# Minibinder design against a Mycolicibacterium hassiacum phosphatase

The target was a dual specificity phosphatase domain protein from Mycolicibacterium hassiacum, possibly one domain of a longer protein. Its binding site combined a largely hydrophobic surface of helices and strands with loops carrying several charged residues.

Target sequence: MIRVGTITGGDMTRWPYDDVLHAWWVRPGRLLAGEYPSSLSADTAVRKVRLLVDAGIDTTVDLTEPNELEPYVDALQSAAAERGREIRHVRFPIPDNHVIDHDDYDEILAFLNDEFASGRTVYLHCVGVVRAAPARWSAVC

The starting binder had 67 residues in three helices: SMIEEFIKFFEERLKRLGVPEEDREEMLKIAREFLEEGFEEGPPDSPKAVAMDFIIALVMWLLSRQQ

Backbone model:
Amino acid sequence: MIRVGTITGGDMTRWPYDDVLHAWWVRPGRLLAGEYPSSLSADTAVRKVRLLVDAGIDTTVDLTEPNELEPYVDALQSAAAERGREIRHVRFPIPDNHVIDHDDYDEILAFLNDEFASGRTVYLHCVGVVRAAPARWSAVC
Amino acid sequence: SMIEEFIKFFEERLKRLGVPEEDREEMLKIAREFLEEGFEEGPPDSPKAVAMDFIIALVMWLLSRQQ
């Protein structure tokens, strides 16, 4: 099964599903970044997590604190099970009120690098839509 | 200041990754402009949003070396 299945990024940074989930490909087939993938509407929440599964996401990396927002993991795992897949949720909580130290960044980067080296695709998110533009870092990288 | 503290932290991370000096200088310039624009355009970005943006920058660097 192709990991990116029926959802493809013809444009390296383009994500054509902003009307369902605000996100963007940092690197197609490796790292998708975007909003917290849930909603107060149950139907909307299910559509978001199903989209993540269909996009080939193997792991969500969640920067929110526990109980900060409506949990999505059960819905995500149900959507994955419908497709014969397993998806992991891993949390690295970052409190809003302090500067994260270098050890926390090292842990997150090491985890992400291990996922990429294993051929897995990651969805990285925090609370809302992140201001980081897909092109911000492209001139250097 | 808070911006300078973030920039010093980000510089250390770039050095630990082995980012060449010229690329570090450009990435630090981009980071500073991003942080300064955030303060001017509306409510300040939360530390969480800044952290996510820096994680994205570091990952883009790592992936560019591998691909």

All structures and binding outcomes here were predicted by computer, and none came from an assay. Each variant was built from and compared with the reference, the best design up to that point.

## 1. Position 47

This variant had leucine in place of Pro47, which began the binder's third helix and rested against target Asp96. Following the change, the complex showed improved predicted binding, and the variant became the reference. Leucine only grazed target Asp96 and Val99, but neighbouring binder Lys48 gained a backbone hydrogen bond to Asp96. Removing the rigid proline may have let the helix end settle against this loop.

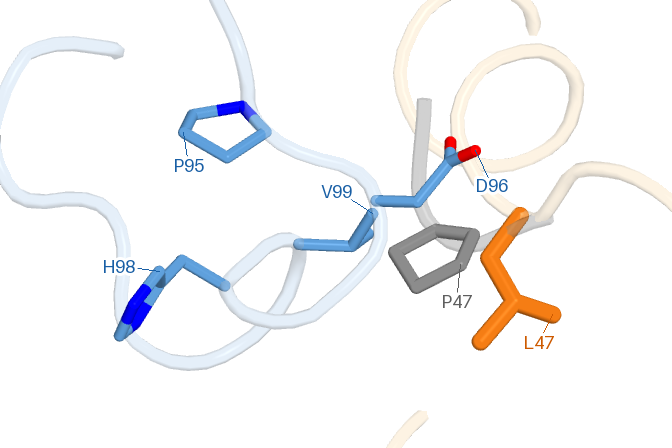
Leucine (orange) in place of Pro47 (gray), with target Pro95, Asp96, His98 and Val99 in blue. Only one of the repeated predictions is pictured each time, with dashes for its possible hydrogen bonds; a bond that most other predictions lack is treated as absent in the text.

## 2. Positions 34 and 56

The changes were tryptophan in place of Phe34, which touched target Arg136 from the second helix, and alanine in place of Ile56, which touched target Val26 from the third. The binder bearing both was predicted to stick better than the reference, and replaced it. Tryptophan lay against target Arg131 and Arg136 and formed a backbone hydrogen bond with Arg131, while alanine still reached Val26. A broad aromatic ring suits arginine's flat end, though neither change was tested alone.

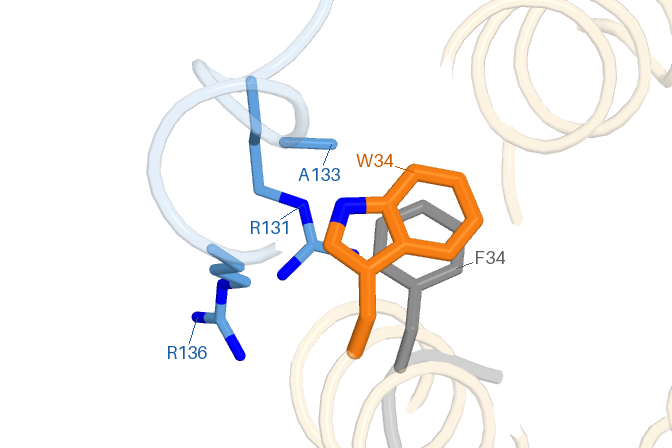
Tryptophan in place of Phe34, with target Arg131, Ala133 and Arg136.

## 3. Positions 30 and 51

Glutamate in place of Ile30 came with threonine in place of Ala51. The isoleucine had contacted target Arg136, Trp137 and Val140, and the alanine target Ile100. In the model, this looked like a far worse binder than the reference. Glutamate formed a salt bridge with Arg136 but gave up Trp137 and Val140, and threonine met target Ile94. Lost hydrophobic contact, crowding by threonine, or both could have been responsible.

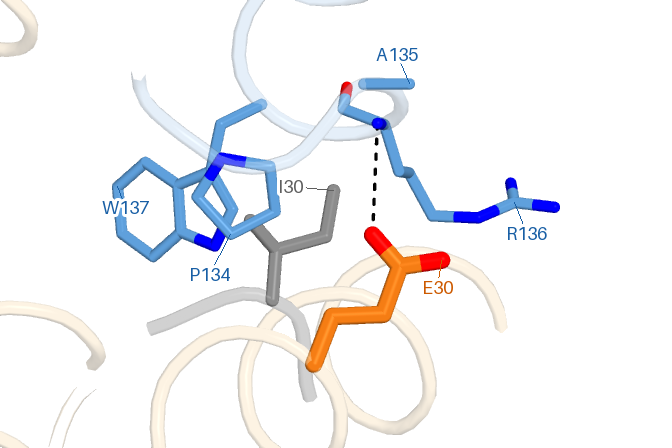
Glutamate in place of Ile30, with the old binder overlaid on the new pose beside target Pro134, Arg136 and Trp137.

## 4. Positions 48, 49 and 54

The third helix received arginine in place of Lys48, glutamine in place of Ala49 and leucine in place of Phe54. Lysine had formed salt bridges with target Glu68 and Asp96, alanine had brushed target Cys126 and Val130, and phenylalanine had leaned on target Tyr105. The computed effect on binding was strongly unfavorable. No reliable bound arrangement emerged, and no single change could be blamed.

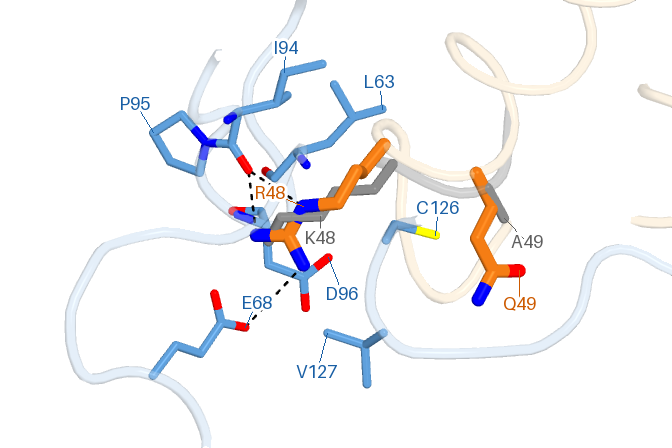
Arginine in place of Lys48 and glutamine in place of Ala49, with target Glu68, Asp96 and Cys126.

## 5. Position 35

Tryptophan went in place of Leu35, a second-helix residue with no lasting target contact. The prediction made this likely a large setback. The binder could not be placed with confidence, perhaps because the bulky ring disturbed its own fold.

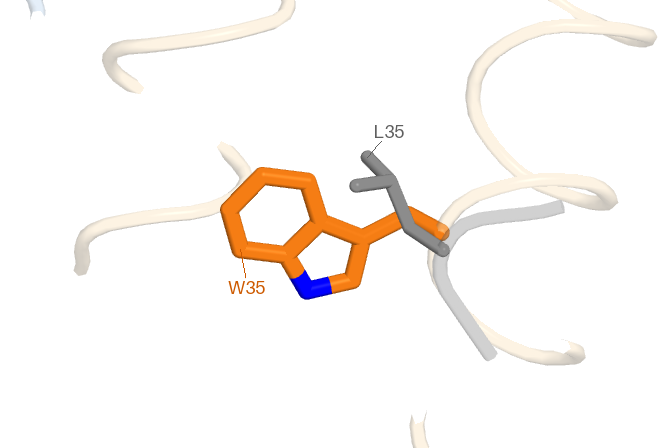
Tryptophan in place of Leu35, with no target residue near enough to draw.

## 6. Positions 9, 52 and 60

This variant combined valine in place of Phe9, histidine in place of Met52 and aspartate in place of Met60. From the first helix, Phe9 had touched target Asp101, His102 and Tyr105. From the third, Met52 had filled a pocket of target Leu63, Leu124, His125, Cys126 and Val130, and Met60 had covered a patch including target Val26, Trp137 and Cys141. Predicted affinity decreased sharply, with no dependable model of the complex. Burying aspartate's charge was one plausible cost, but it was not isolated.

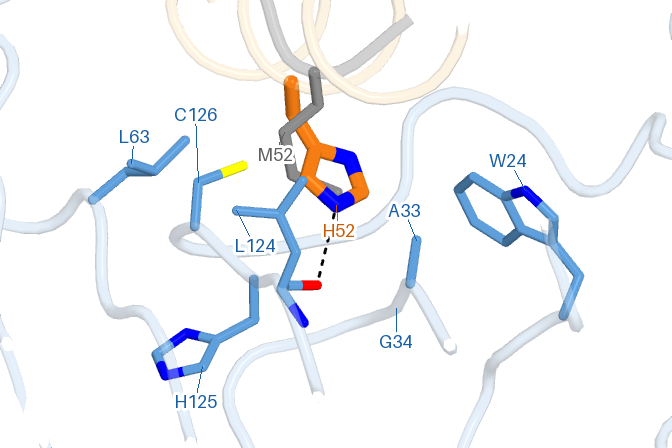
Histidine in place of Met52, with target Trp24, Leu63, Leu124 and Cys126.

## 7. Position 52

Here the only change was histidine in place of Met52, the occupant of the pocket around target Leu124. Following it, modelled binding was severely impaired, and the binder's placement was uncertain. With the surrounding binder residues unchanged, a rigid, polar ring apparently could not stand in for flexible methionine.

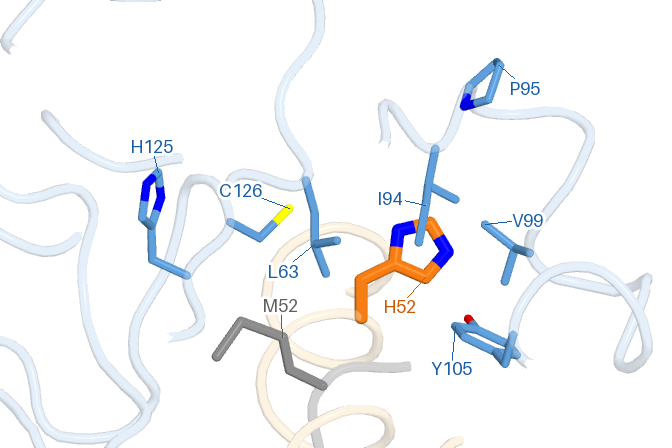
Histidine in place of Met52, with target Leu63, Ile94, His125 and Cys126.

## 8. Position 25

Glutamine went in place of Glu25, which sat on the second helix without consistently touching the target. This binder was expected to stick worse than the reference. Glutamine made no steady contact either, and binder Arg16 gained a salt bridge to target Asp106, so the contacts did not explain the decline.

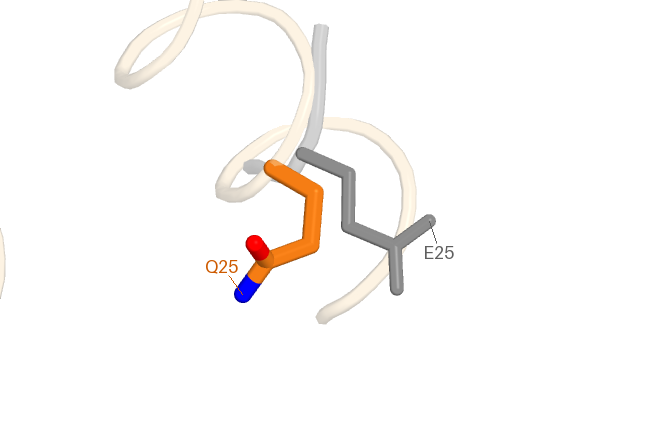
Glutamine in place of Glu25, with no target residue within drawing range.

## 9. Position 51

This variant carried only threonine in place of Ala51, whose methyl group had met target Ile100. It looked like a much worse binder than the reference in the prediction. Threonine touched target Ile94, Ile100 and Tyr105, suggesting that its branched, polar side chain was wedged into a tight hydrophobic space. This change could have accounted for variant 3, leaving the glutamate's effect there unresolved.

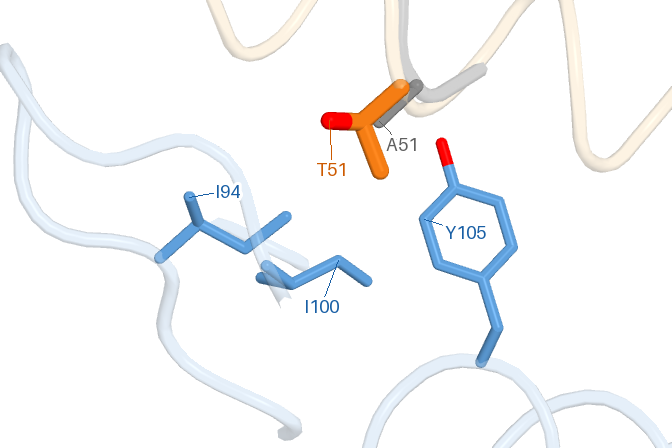
Threonine in place of Ala51, with target Ile94, Ile100 and Tyr105.

## 10. Position 9

Tyrosine in place of Phe9 added a hydroxyl to the ring lying against target Asp101, His102 and Tyr105. When its effect on binding was computed, the call was strongly unfavorable. No trustworthy pose was found, possibly because the hydroxyl lacked room or a hydrogen-bonding partner.

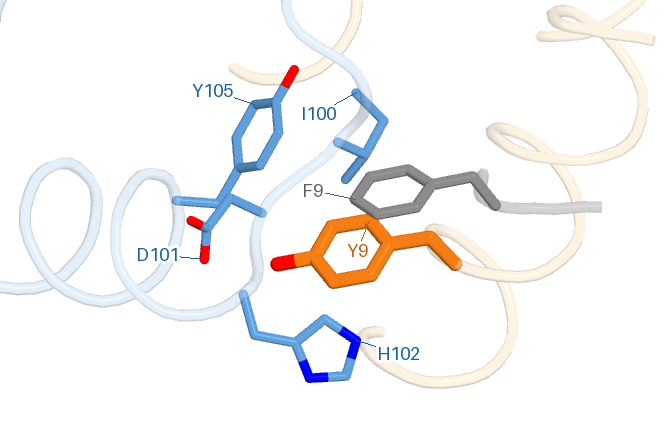
Tyrosine in place of Phe9, with target Ile100, Asp101, His102 and Tyr105.

## 11. Positions 48, 52 and 63

Arginine in place of Lys48 and histidine in place of Met52 were joined by isoleucine in place of binder Leu63. Lysine had paired with target Glu68 and Asp96, methionine had filled the pocket, and leucine had touched target Arg27, Arg30 and Phe116. The combination was likely a major setback for predicted binding. The model settled on no clear complex, as with histidine alone.

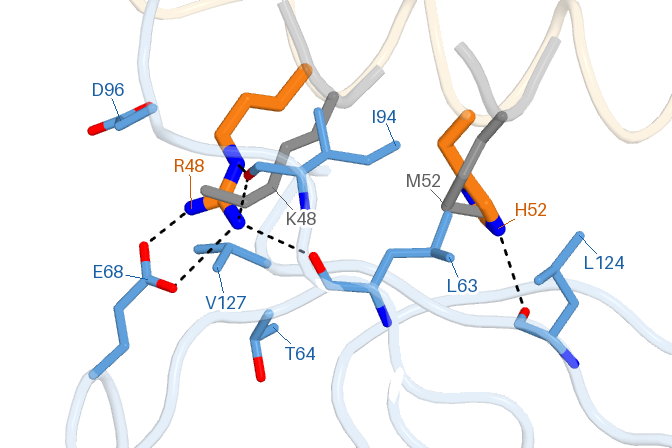
Arginine in place of Lys48 and histidine in place of Met52, with target Leu63, Glu68, Asp96 and Leu124.

## 12. Positions 48, 52 and 59

Arginine in place of Lys48 and histidine in place of Met52 were joined by alanine in place of Val59, which had touched target Leu31 and Phe116 from farther along the third helix. Predicted affinity increased, and all three changes entered the reference.

Arginine kept the salt bridge to target Glu68 and the hydrogen bond to target Ile94's backbone. Histidine retained methionine's pocket contacts, reached target Trp24 and Gly34, and hydrogen-bonded to the backbone of target Leu124. Alanine kept only Phe116. Since every earlier histidine variant had fared badly, the smaller residue at binder position 59 may have let the helix seat the ring, although alanine was never tried alone.

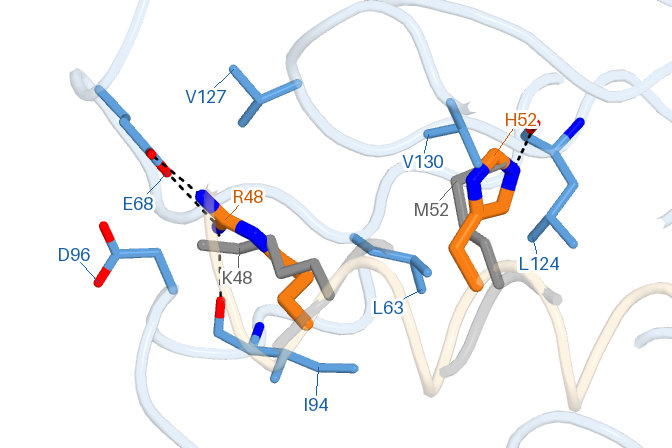
Arginine in place of Lys48 and histidine in place of Met52, with target Glu68, Ile94, Leu124 and Val130.

## 13. Positions 49 and 63

Glutamine in place of Ala49 accompanied isoleucine in place of binder Leu63. Alanine had skimmed target Cys126, and leucine had contacted target Arg27, Arg30 and Phe116. Following these changes, predicted binding was essentially unchanged, and the reference stayed. Glutamine hydrogen-bonded to the backbone of target Val129, while isoleucine added target Leu31 but lost a backbone hydrogen bond to Arg27. Gains and losses may have cancelled.

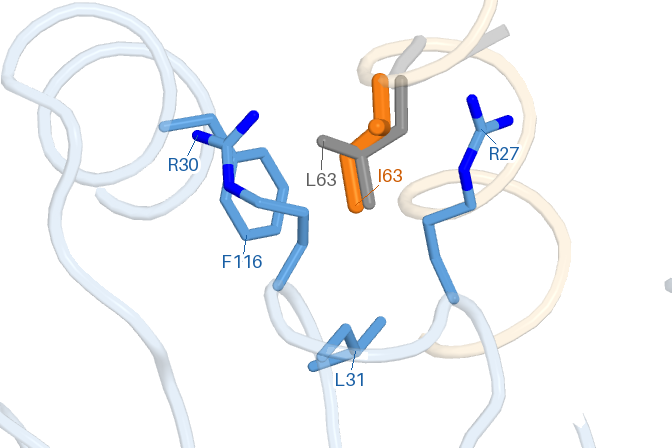
Isoleucine in place of binder Leu63, with target Arg27, Arg30, Leu31 and Phe116.

## 14. Position 23

Asparagine went in place of Asp23, a second-helix residue in glancing contact with target Val140. This binder was predicted to stick far worse than the reference. The local contact stayed similar, but binder Phe9 and Glu12 both lost touch with target His102. The first helix may have shifted, though the size of the loss remained unexplained.

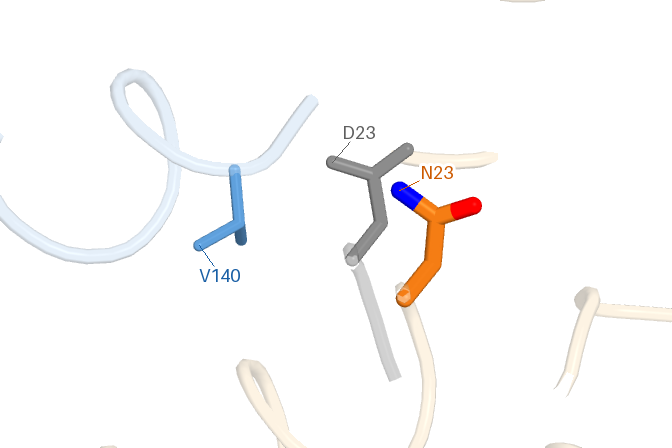
Asparagine in place of Asp23, with target Val140.

## 15. Positions 23 and 55

The changes were phenylalanine in place of Asp23, near target Val140, and alanine in place of Ile55, which nestled among target Tyr105, Ile108 and Leu124. As modelled, the variant looked like a far poorer binder than the reference and had no well-defined pose. Alanine probably left a hydrophobic gap, but removing the aspartate had already been costly in variant 14.

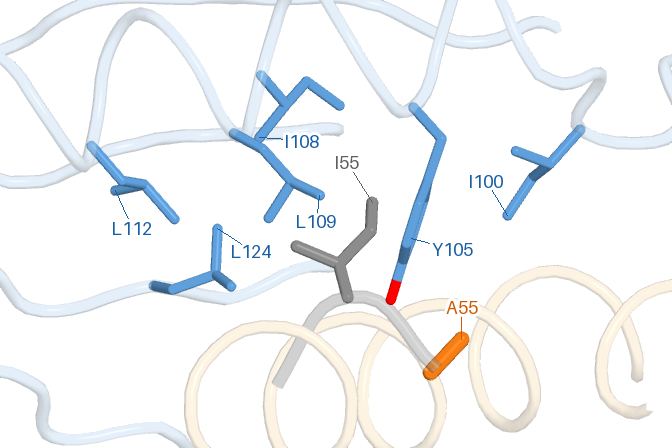
Alanine in place of Ile55, with target Tyr105, Ile108, Leu109 and Leu124.

## 16. Positions 9, 47 and 53

This variant had leucine in place of Phe9 and phenylalanine in place of both Leu47 and Asp53. Phe9 had touched target Asp101, His102 and Tyr105, Leu47 had met the target loop from Asp96 to Val99, and Asp53 had contacted target Trp137. The computed effect on binding was neutral, so the reference was kept. Binder Leu9 held only Tyr105, Phe47 lay along the same loop, and Phe53 stayed against Trp137. New salt bridges from the second helix to target Arg131 and Arg136 may have offset the lost contacts.

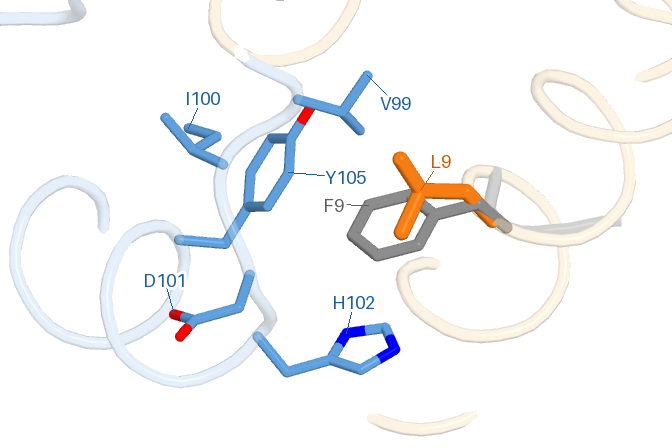
Leucine in place of Phe9, with target Asp101, His102 and Tyr105.

## The resulting design

Variant 12 was the best overall, with a confidently modelled interface and far better predicted binding than the start. It carried Trp34, Leu47, Arg48, His52, Ala56 and Ala59.

Final sequence: SMIEEFIKFFEERLKRLGVPEEDREEMLKIAREWLEEGFEEGPPDSLRAVAHDFIAALAMWLLSRQQ

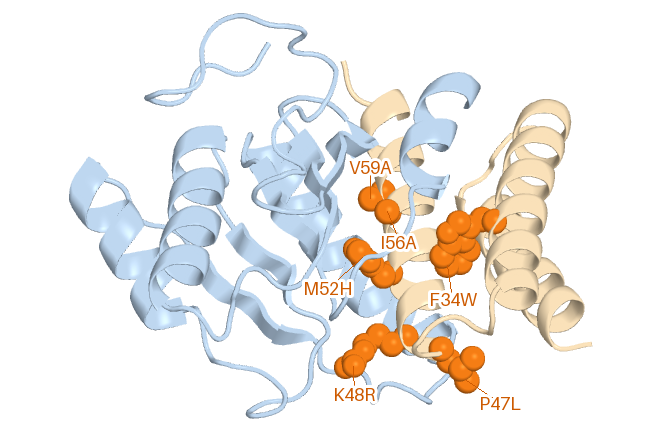
The final complex, with the target pale blue, the binder pale orange and side chains that differ from the start as orange spheres.

## What the target wanted

The predictions favored an interface built around the binder's third helix. This placed a hydrophobic residue other than proline at 47, a positive charge at 48 facing target Glu68, and isoleucine at 55 against target Tyr105 and Ile108. Position 52 filled the pocket by target Leu124 with either methionine or histidine, the latter favored only alongside binder Arg48 and Ala59. On the flanks, the preferred designs had a nonpolar residue at 9 against target Tyr105 and a large aromatic at 34 against target Arg131.

The predictions argued against threonine at binder position 51 and tyrosine at 9, both of which brought a hydroxyl to a closely packed site. They also favored keeping binder Asp23, Glu25 and Leu35, even though these had little or no contact with the target.